# Mutating a minibinder against a halobacterial DUF2267 protein

The surface this binder covered was strongly acidic: helices and loops rich in glutamate and aspartate, with some hydrophobic side chains exposed among them. It belongs to a DUF2267 domain-containing protein from Halobacteria.

Target sequence: MQYDDVIGEVQHGAQLDSREAALSISRATLTTLSERIQPGEAENLGAQLPEELGRFLEDVDDVERFEFEEFIDRVSERSEVGEDDRADAAFHAQIVMEVVTEAVEPGAIDDVRDQLPTDEGYGDLFELAEQEESPR

The starting design, a helical minibinder of 92 residues: MEKEFKEEYKRKFKSALKIYGESKNPEKKKRKIRRKGIRVLAKLVYRVLKHPNFDIKTVIKLIKLAIKLNPNFTIKDFIDEFKYLVKIKLKR

A model of the two together, with the target as the first chain:
Amino acid sequence: MQYDDVIGEVQHGAQLDSREAALSISRATLTTLSERIQPGEAENLGAQLPEELGRFLEDVDDVERFEFEEFIDRVSERSEVGEDDRADAAFHAQIVMEVVTEAVEPGAIDDVRDQLPTDEGYGDLFELAEQEESPR
Amino acid sequence: MEKEFKEEYKRKFKSALKIYGESKNPEKKKRKIRRKGIRVLAKLVYRVLKHPNFDIKTVIKLIKLAIKLNPNFTIKDFIDEFKYLVKIKLKR
């Protein structure tokens, strides 16, 4: 998928008024993700995205372990869309990850999901993503 | 197969209800949940129609389930979302 396609689908899915808002929530989500997963998996994921978005997964100084609640707090703080509550930030992160899941090879997403425990709340992050490769 | 698709719709729609369950804005909550349900339904219907053993009955049952669980659901909104999805999938 090209940059315009990814941003257009994020804007549509999140019902945002502008492409700039869609970029803002995409940047906020991907930057926060890069701080939570191992750099090798972040780089692999970013290489399959348009360069304008993949670069947010390449700027990793430190990897930290934090639960989905902290993930949402960081997304909310980084977003420039004026979110009024945490529900918006969580929803935006879900949409971004749904679109990213469609844009990359399933193996890249599976490797990322393996590093995000469901008992830390991260199951909610991928709950809306489509799984085209059904179990057995 | 029909049962699996119906269970997936229920699970994904419940996730949307959970996320916006604590929203302080009732109008925004209602609108966001409705739109998410329509998006989920459109994607599921697309997958059923792409299945080698295409089954219109499964599509009809999914739509009936969506109407039951999403009281602000409209057929027009579903058709519009489905057309958008098809357009995006055919683009690449």
């Amino acid at each position: 998928m090209q940059y315009d396609d990814v941003i257009g689908e994020v804007q549509h899915g999140a019902q945002l008024d502008s492409r700039e808002a869609a970029l803002s929530i995409s940047r906020a989500t991907l930057t926060t993700l890069s701080e939570r997963i191992q750099p090798g998996e972040a780089e692999n994921l970013g290489a399959q995205l348009p360069e304008e978005l993949g670069r947010f997964l390449e700027d990793v100084d430190d990897v930290e372990r934090f639960e989905f609640e902290e993930f949402i707090d960081r997304v909310s703080e980084r977003s420039e869309v004026g979110e009024d509550d945490r529900a918006d930030a969580a929803f935006h992160a879900q949409i971004v990850m749904e679109v990213v899941t469609e844009a990359v090879e399933p193996g890249a997403i599976d490797d990322v999901r393996d590093q995000l425990p469901t008992d830390e709340g991260y199951g909610d992050l991928f709950e809306l993503a489509e799984q085209e490769e059904s179990p057995r | 197969m029909e049962k699996e698709f119906k269970e997936e719709y229920k699970r994904k729609f419940k996730s949307a209800l959970k996320i916006y369950g604590e929203s302080k804005n009732p109008e925004k909550k209602k609108r966001k949940i409705r739109r998410k349900g329509i998006r989920v339904l459109a994607k599921l219907v697309y997958r059923v129609l792409k299945h080698p053993n295409f089954d219109i009955k499964t599509v009809i049952k999914l739509i009936k389930l969506a109407i039951k669980l999403n009281p602000n659901f409209t057929i027009k909104d579903f058709i519009d979302e489905f057309k958008y999805l098809v357009k995006i999938k055919l683009k690449r």

Every structure and outcome here was predicted computationally, and none has been tested in the lab. A script chose the mutations and made each mutant from the best design so far, which I call the parent sequence.

## S15M+E27D+I88R

Think of S15M+E27D+I88R as a large downgrade to predicted binding. In the parent sequence, Ser15 on helix 1 hydrogen-bonded to target Gln94 and touched target Glu127, Ile88 on helix 4 rested on target Glu9, and Glu27 had no stable partner. The mutant could not be placed reliably on the target, and no single mutation could be blamed.

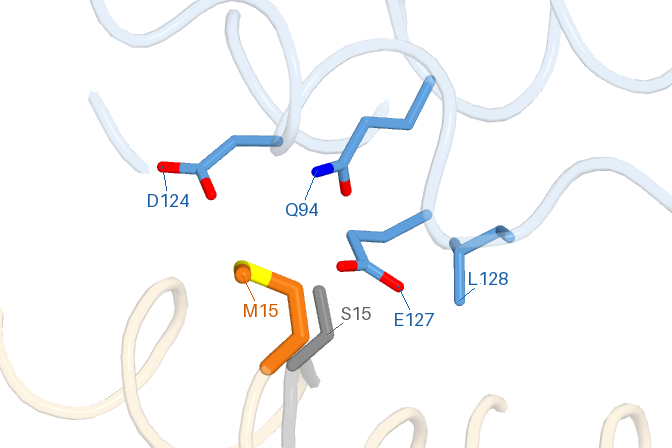
S15M near target Gln94 and Glu127, with the old side chain in gray, the new one in orange and target residues in blue. These views use one predicted model apiece and draw its polar contacts as dashes; a bond that most other predictions lack is treated as absent in the text.

## R47I+I88V+K89L

Against the parent sequence, R47I+I88V+K89L lost heavily on predicted binding. Binder Arg47 on helix 2 and Lys89 on helix 4 had formed salt bridges with target Glu130 and Glu132, respectively. Hydrophobic replacements cannot do that, which may be why no convincing complex emerged, although binder Ile88 was shortened too.

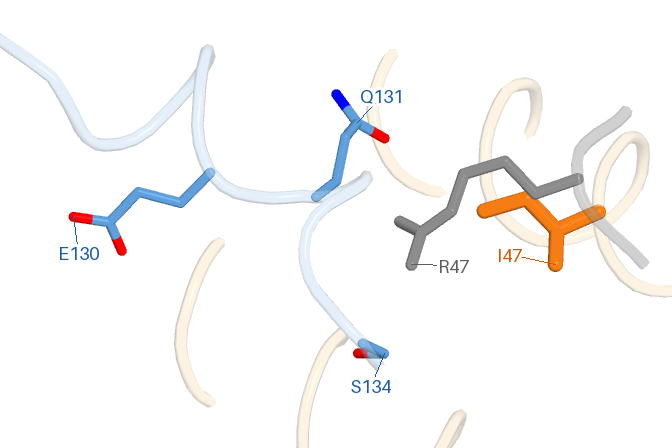
R47I beside target Glu130, Gln131 and Ser134.

## Y84T

Y84T: a far worse binder in the prediction. Binder Tyr84 on helix 4 had lain against target His12, and with threonine the binder's placement became uncertain. A short, branched side chain probably could not replace the broad face of the ring.

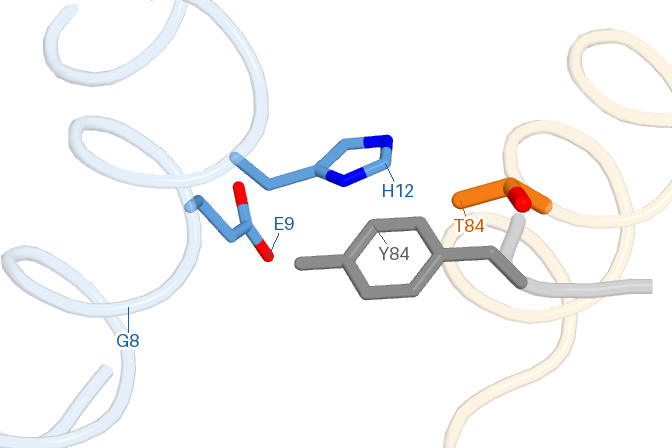
Y84T beside target Gly8, Glu9 and His12.

## R35M+Y84F+I88R

Predicted affinity for the R35M+Y84F+I88R mutant went down. On the binder, Met35 still touched target Gln15, Phe84 lay against target His12 and Glu9, and Arg88 gained salt bridges to target Glu9 and Glu102. Binder Arg47 lost its bridge to target Glu130, but otherwise the contacts looked favorable and did not explain the drop.

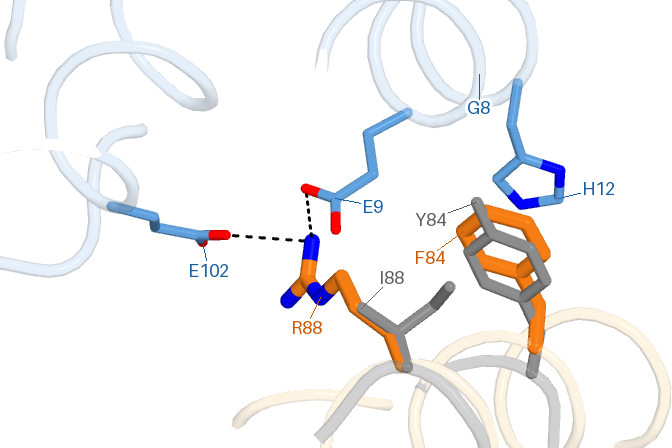
Y84F and I88R with target Glu9, His12 and Glu102.

## R47D

Think of R47D as a downgrade to modelled binding. Binder Arg47 had paired with target Glu130, whereas aspartate found no lasting partner and was probably repelled by that acidic loop. Distant contacts went too, including the hydrogen bond from binder Tyr20 to target Asp88.

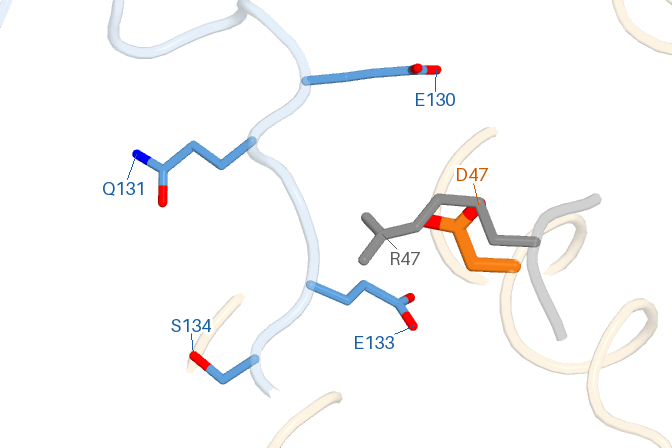
R47D near target Glu130, Gln131 and Glu133.

## K18E

Against the parent sequence, K18E was predicted to lose on binding. Binder Lys18 on helix 1 had formed a salt bridge with target Asp124, and glutamate made no persistent contact. Reversing the charge likely turned attraction into repulsion. Binder Lys12 also slipped off target Leu128.

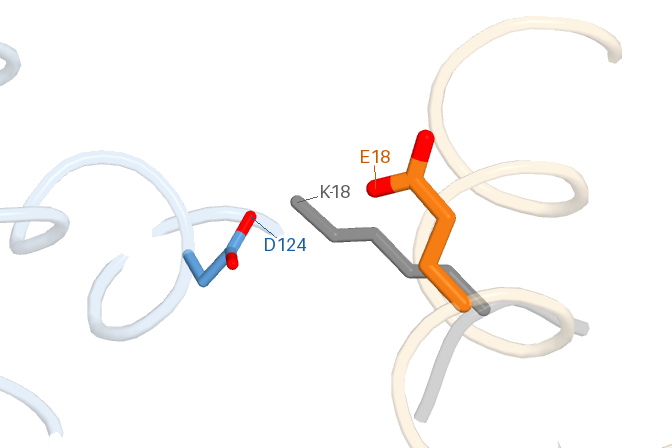
K18E beside target Asp124.

## R35I+R39S+Y84S

R35I+R39S+Y84S: a much worse binder, as computed. In the parent sequence, Arg35 touched target Gln15, Arg39 lay over target Gly13 while pairing with target Glu98, and Tyr84 met target His12. With all of them shortened, the binder had no dependable position, and their separate effects could not be untangled.

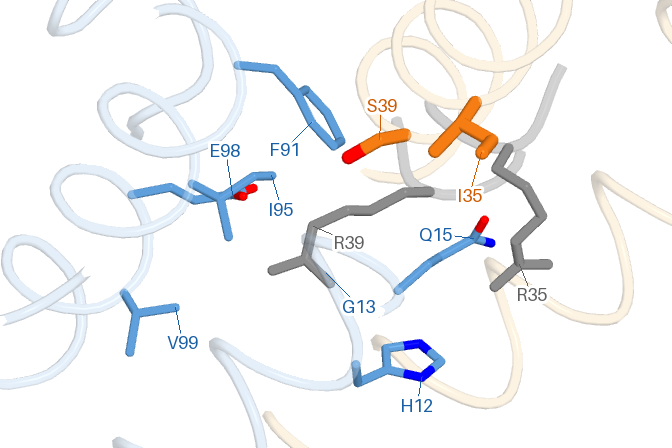
R39S and R35I near target Gly13, Gln15 and Glu98.

## S23K

Predicted affinity for the S23K mutant fell sharply. Binder Ser23, in the loop after helix 1, had hydrogen-bonded to target Asp85. Lysine might seem a good match for aspartate, yet the complex became unreliable. The site probably suited a small hydrogen-bonding group better than a long charged one.

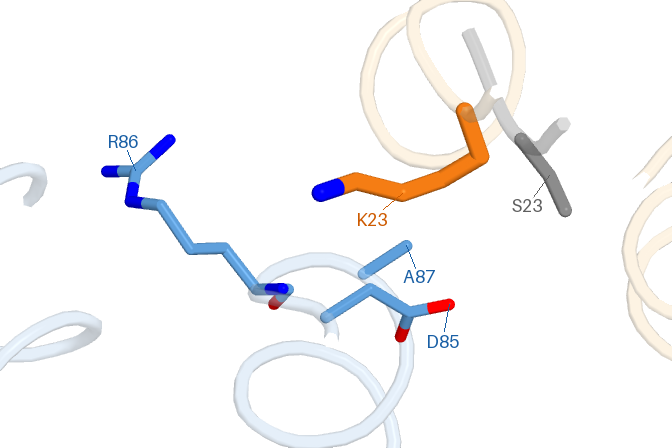
S23K beside target Asp85, Arg86 and Ala87.

## I19M+K43E+R47M

Think of I19M+K43E+R47M as a major downgrade to expected binding. Binder Ile19 had touched target Ala87 and Gln94, binder Lys43 had bridged target Glu98 and Glu102, and binder Arg47 had paired with target Glu130. No clear binding mode survived. Putting glutamate among glutamates was a plausible cause, but K43E was never tried alone.

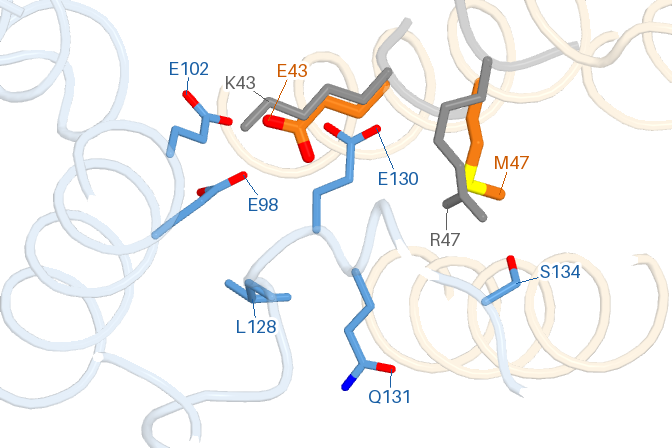
K43E and R47M laid onto the parent's pose, near target Glu98, Glu102 and Glu130.

## R39K

Against the parent sequence, R39K lost by a wide margin on modelled binding. Lysine kept the charge of binder Arg39 on helix 2, yet the mutant could not be positioned with confidence. Arginine's longer reach and flat guanidinium group may have been needed to cover target Gly13 while pairing with target Glu98.

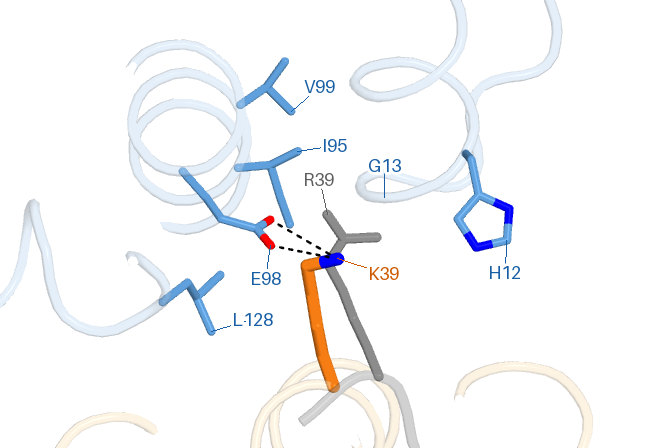
R39K near target Gly13, Ile95 and Glu98.

## Y84H

Y84H: a worse binder by prediction. Binder His84 still lay against target His12, while elsewhere binder Arg47 gained a bridge to target Glu132 and binder Lys12 left target Leu128. The loss was milder than with threonine, suggesting that a smaller ring did part of tyrosine's job.

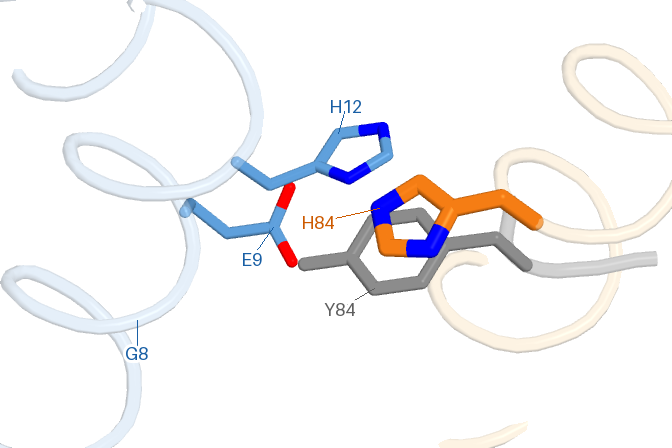
Y84H beside target Gly8, Glu9 and His12.

## R11L

Predicted affinity for the R11L mutant dropped. Binder Arg11 on helix 1 had both leaned on target Glu127 and formed a salt bridge with it. Leucine left the binder's placement in doubt, presumably because a nonpolar side chain offered the carboxylate little.

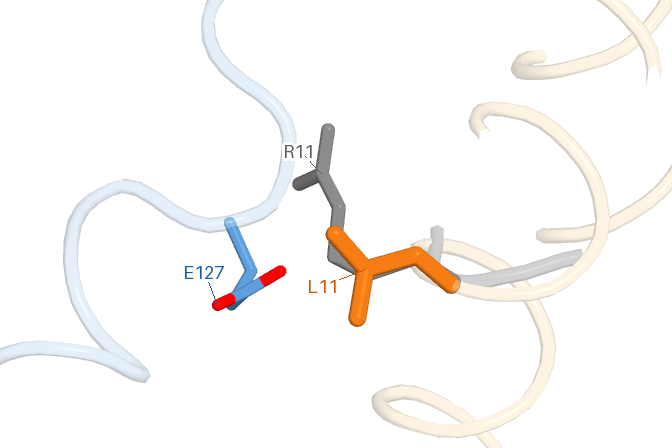
R11L beside target Glu127.

## K29R

Think of K29R as a large upgrade to predicted binding. Neither lysine nor arginine at this helix 2 position held a steady contact with the target, so local contacts did not explain the gain. The binder did shift, however: its Ser15 left target Glu127, hydrogen-bonded to target Asp124 and touched target Leu128, while its Ile19 left target Ala87. This mutant became the parent sequence.

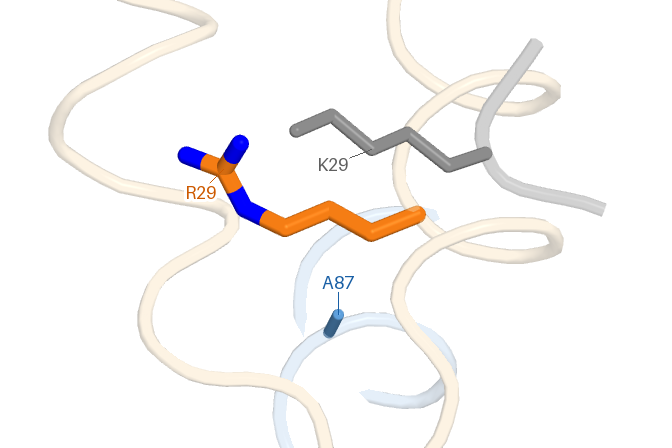
K29R with target Ala87.

## K6L+I19L+K32L

Against the new parent sequence, K6L+I19L+K32L won on predicted binding. Binder Leu19 kept isoleucine's contacts with target Phe68 and Asp124 and traded target Gln94 and Leu125 for Leu128. On helix 2, binder Leu32 gave up lysine's salt bridge to target Asp88 and sat against target Ala87 and Phe91. Binder position 6 stayed off the interface.

A better match between nonpolar surfaces was a reasonable explanation, though no mutation was isolated. All three were carried forward alongside K29R.

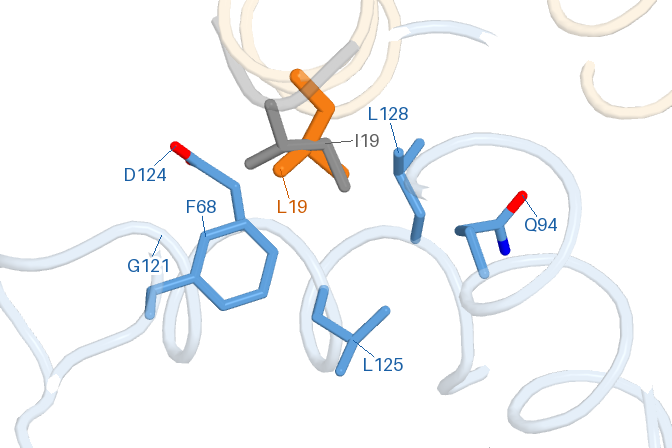
I19L among target Phe68, Asp124, Leu125 and Leu128.

## S15T+L19I+K36F

S15T+L19I+K36F: about no change in computed binding. Binder Thr15 lost serine's hydrogen bond to target Asp124, and binder Ile19 missed target Phe68 and Leu128. On helix 2, binder Phe36 lay on target Glu127 and Leu128, without lysine's polar links to target Gln94 and Glu98. Gains such as a bridge from binder Lys89 to target Glu102 may have compensated. The parent sequence stayed.

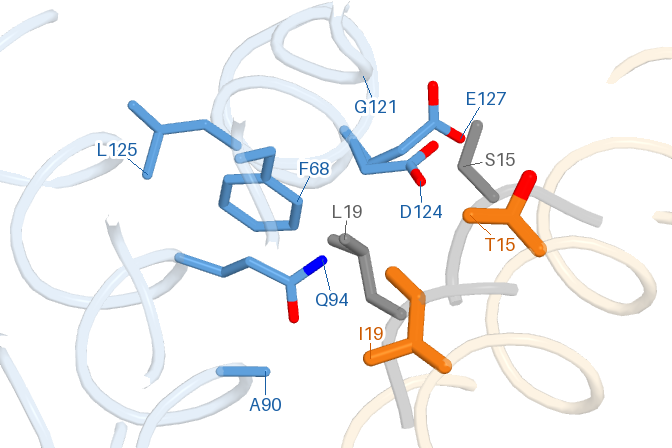
L19I and S15T near target Phe68, Asp124 and Glu127.

## R47Y

Predicted affinity for the R47Y mutant stayed about the same. In this parent sequence, Arg47 had no salt bridge, only a hydrogen bond to the backbone of target Glu132. Tyrosine instead lay along target Glu132 and Glu133, apparently an even trade, and was not kept.

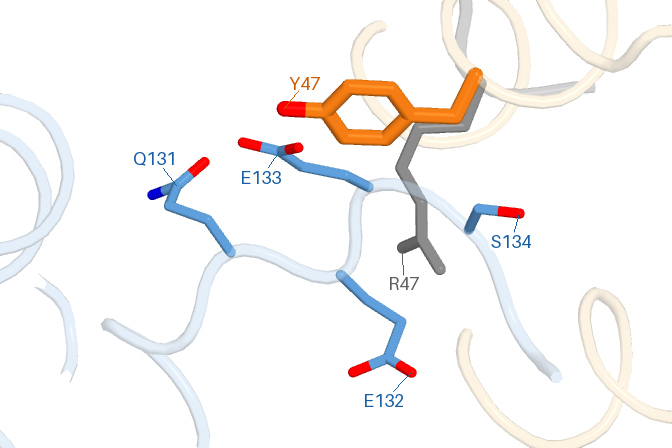
R47Y beside target Glu132 and Glu133.

## A16I+K36M+L85V

Think of A16I+K36M+L85V as a downgrade to expected binding. Binder Ile16 touched target Leu128 as alanine had, and binder position 85 had no stable contact either way. Binder Met36 added contacts with target Phe91 and Ile95 but lost the hydrogen bond to target Gln94 and the bridge to target Glu98. The K36F combination had lost those links too and tied, so their loss alone did not explain this result.

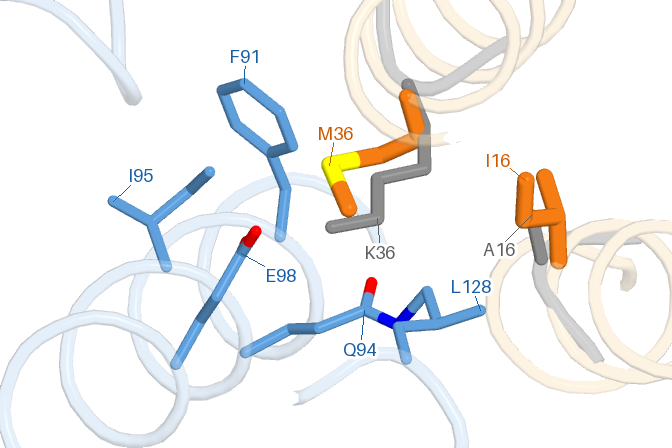
K36M and A16I near target Phe91, Gln94, Glu98 and Leu128.

## S15T

Against the parent sequence, S15T roughly tied on modelled binding. Binder Thr15 still touched target Asp124, Glu127 and Leu128, but without serine's hydrogen bond. Binder Lys12 let go of target Glu127, while binder Leu19 picked up target Gln94 and Leu125, perhaps balancing the losses. Serine was retained.

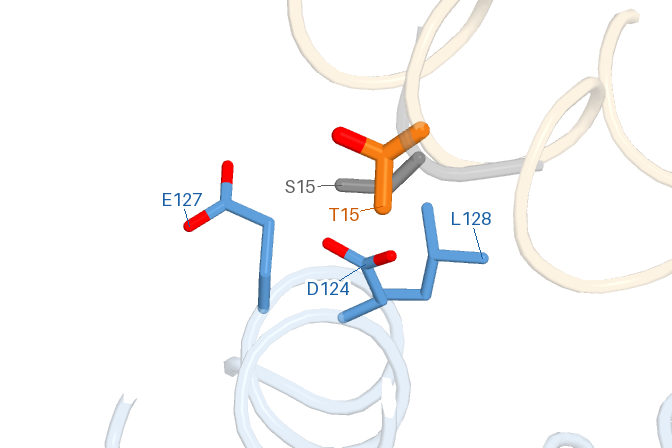
S15T beside target Asp124, Glu127 and Leu128.

## R35A

R35A: essentially no change in predicted binding. Binder Arg35 on helix 2 had hydrogen-bonded to target His12 and Gly13 and rested on target Gln15 and Phe91, whereas alanine only grazed the latter pair. Those hydrogen bonds may have barely repaid the cost of ordering and desolvating arginine. The mutation was not adopted.

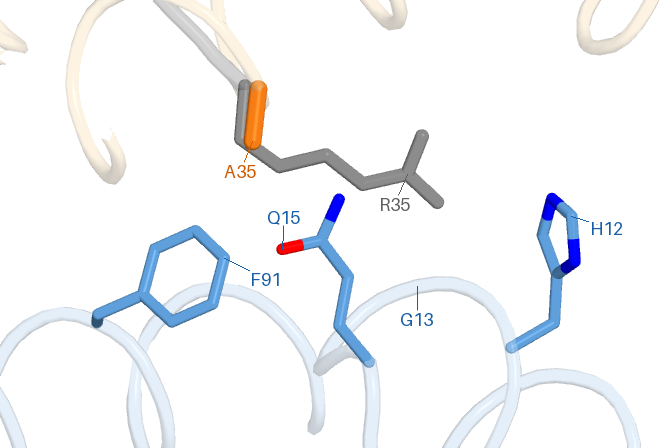
R35A near target His12, Gly13, Gln15 and Phe91.

## The resulting design and what the target wants

The best design carried K6L+I19L+K29R+K32L. It was predicted to bind far better than the start, with a confidently modelled interface.

Final sequence: MEKEFLEEYKRKFKSALKLYGESKNPEKRKRLIRRKGIRVLAKLVYRVLKHPNFDIKTVIKLIKLAIKLNPNFTIKDFIDEFKYLVKIKLKR

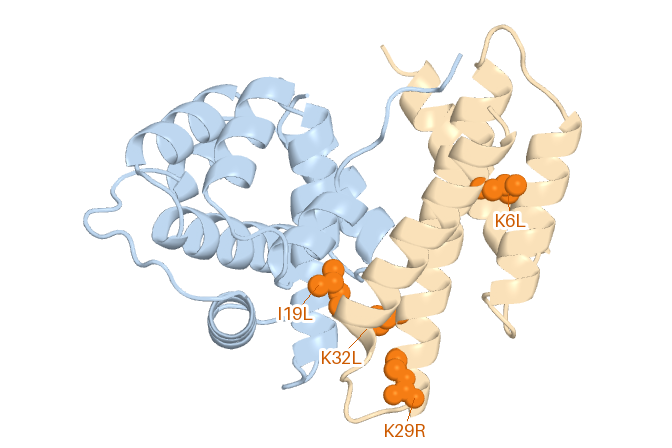
The final complex, with the target in pale blue, the binder in pale orange and side chains that differ from the start as orange spheres.

The predictions favored positive side chains facing the target's acids: binder Arg11 at target Glu127, binder Lys18 at target Asp124, and specifically arginine at binder position 39 for target Glu98. Binder Lys43, between target Glu98 and Glu102, probably belonged here too.

They also favored a small polar residue at binder position 23 and a large aromatic ring at 84. Leucines at binder positions 19 and 32, adopted together with Leu6, covered target Phe68, Leu128 and Phe91. Binder Arg29 was strongly favored, apparently indirectly. In the improved binder, Thr15, Ala35 and Tyr47 were each tolerated.

The changes to avoid, by these predictions, were acidic side chains facing target carboxylates, a smaller residue at binder position 84, and lysine at binder position 23 or 39. Even on this acidic surface, positive charge seemed to need the appropriate reach and shape.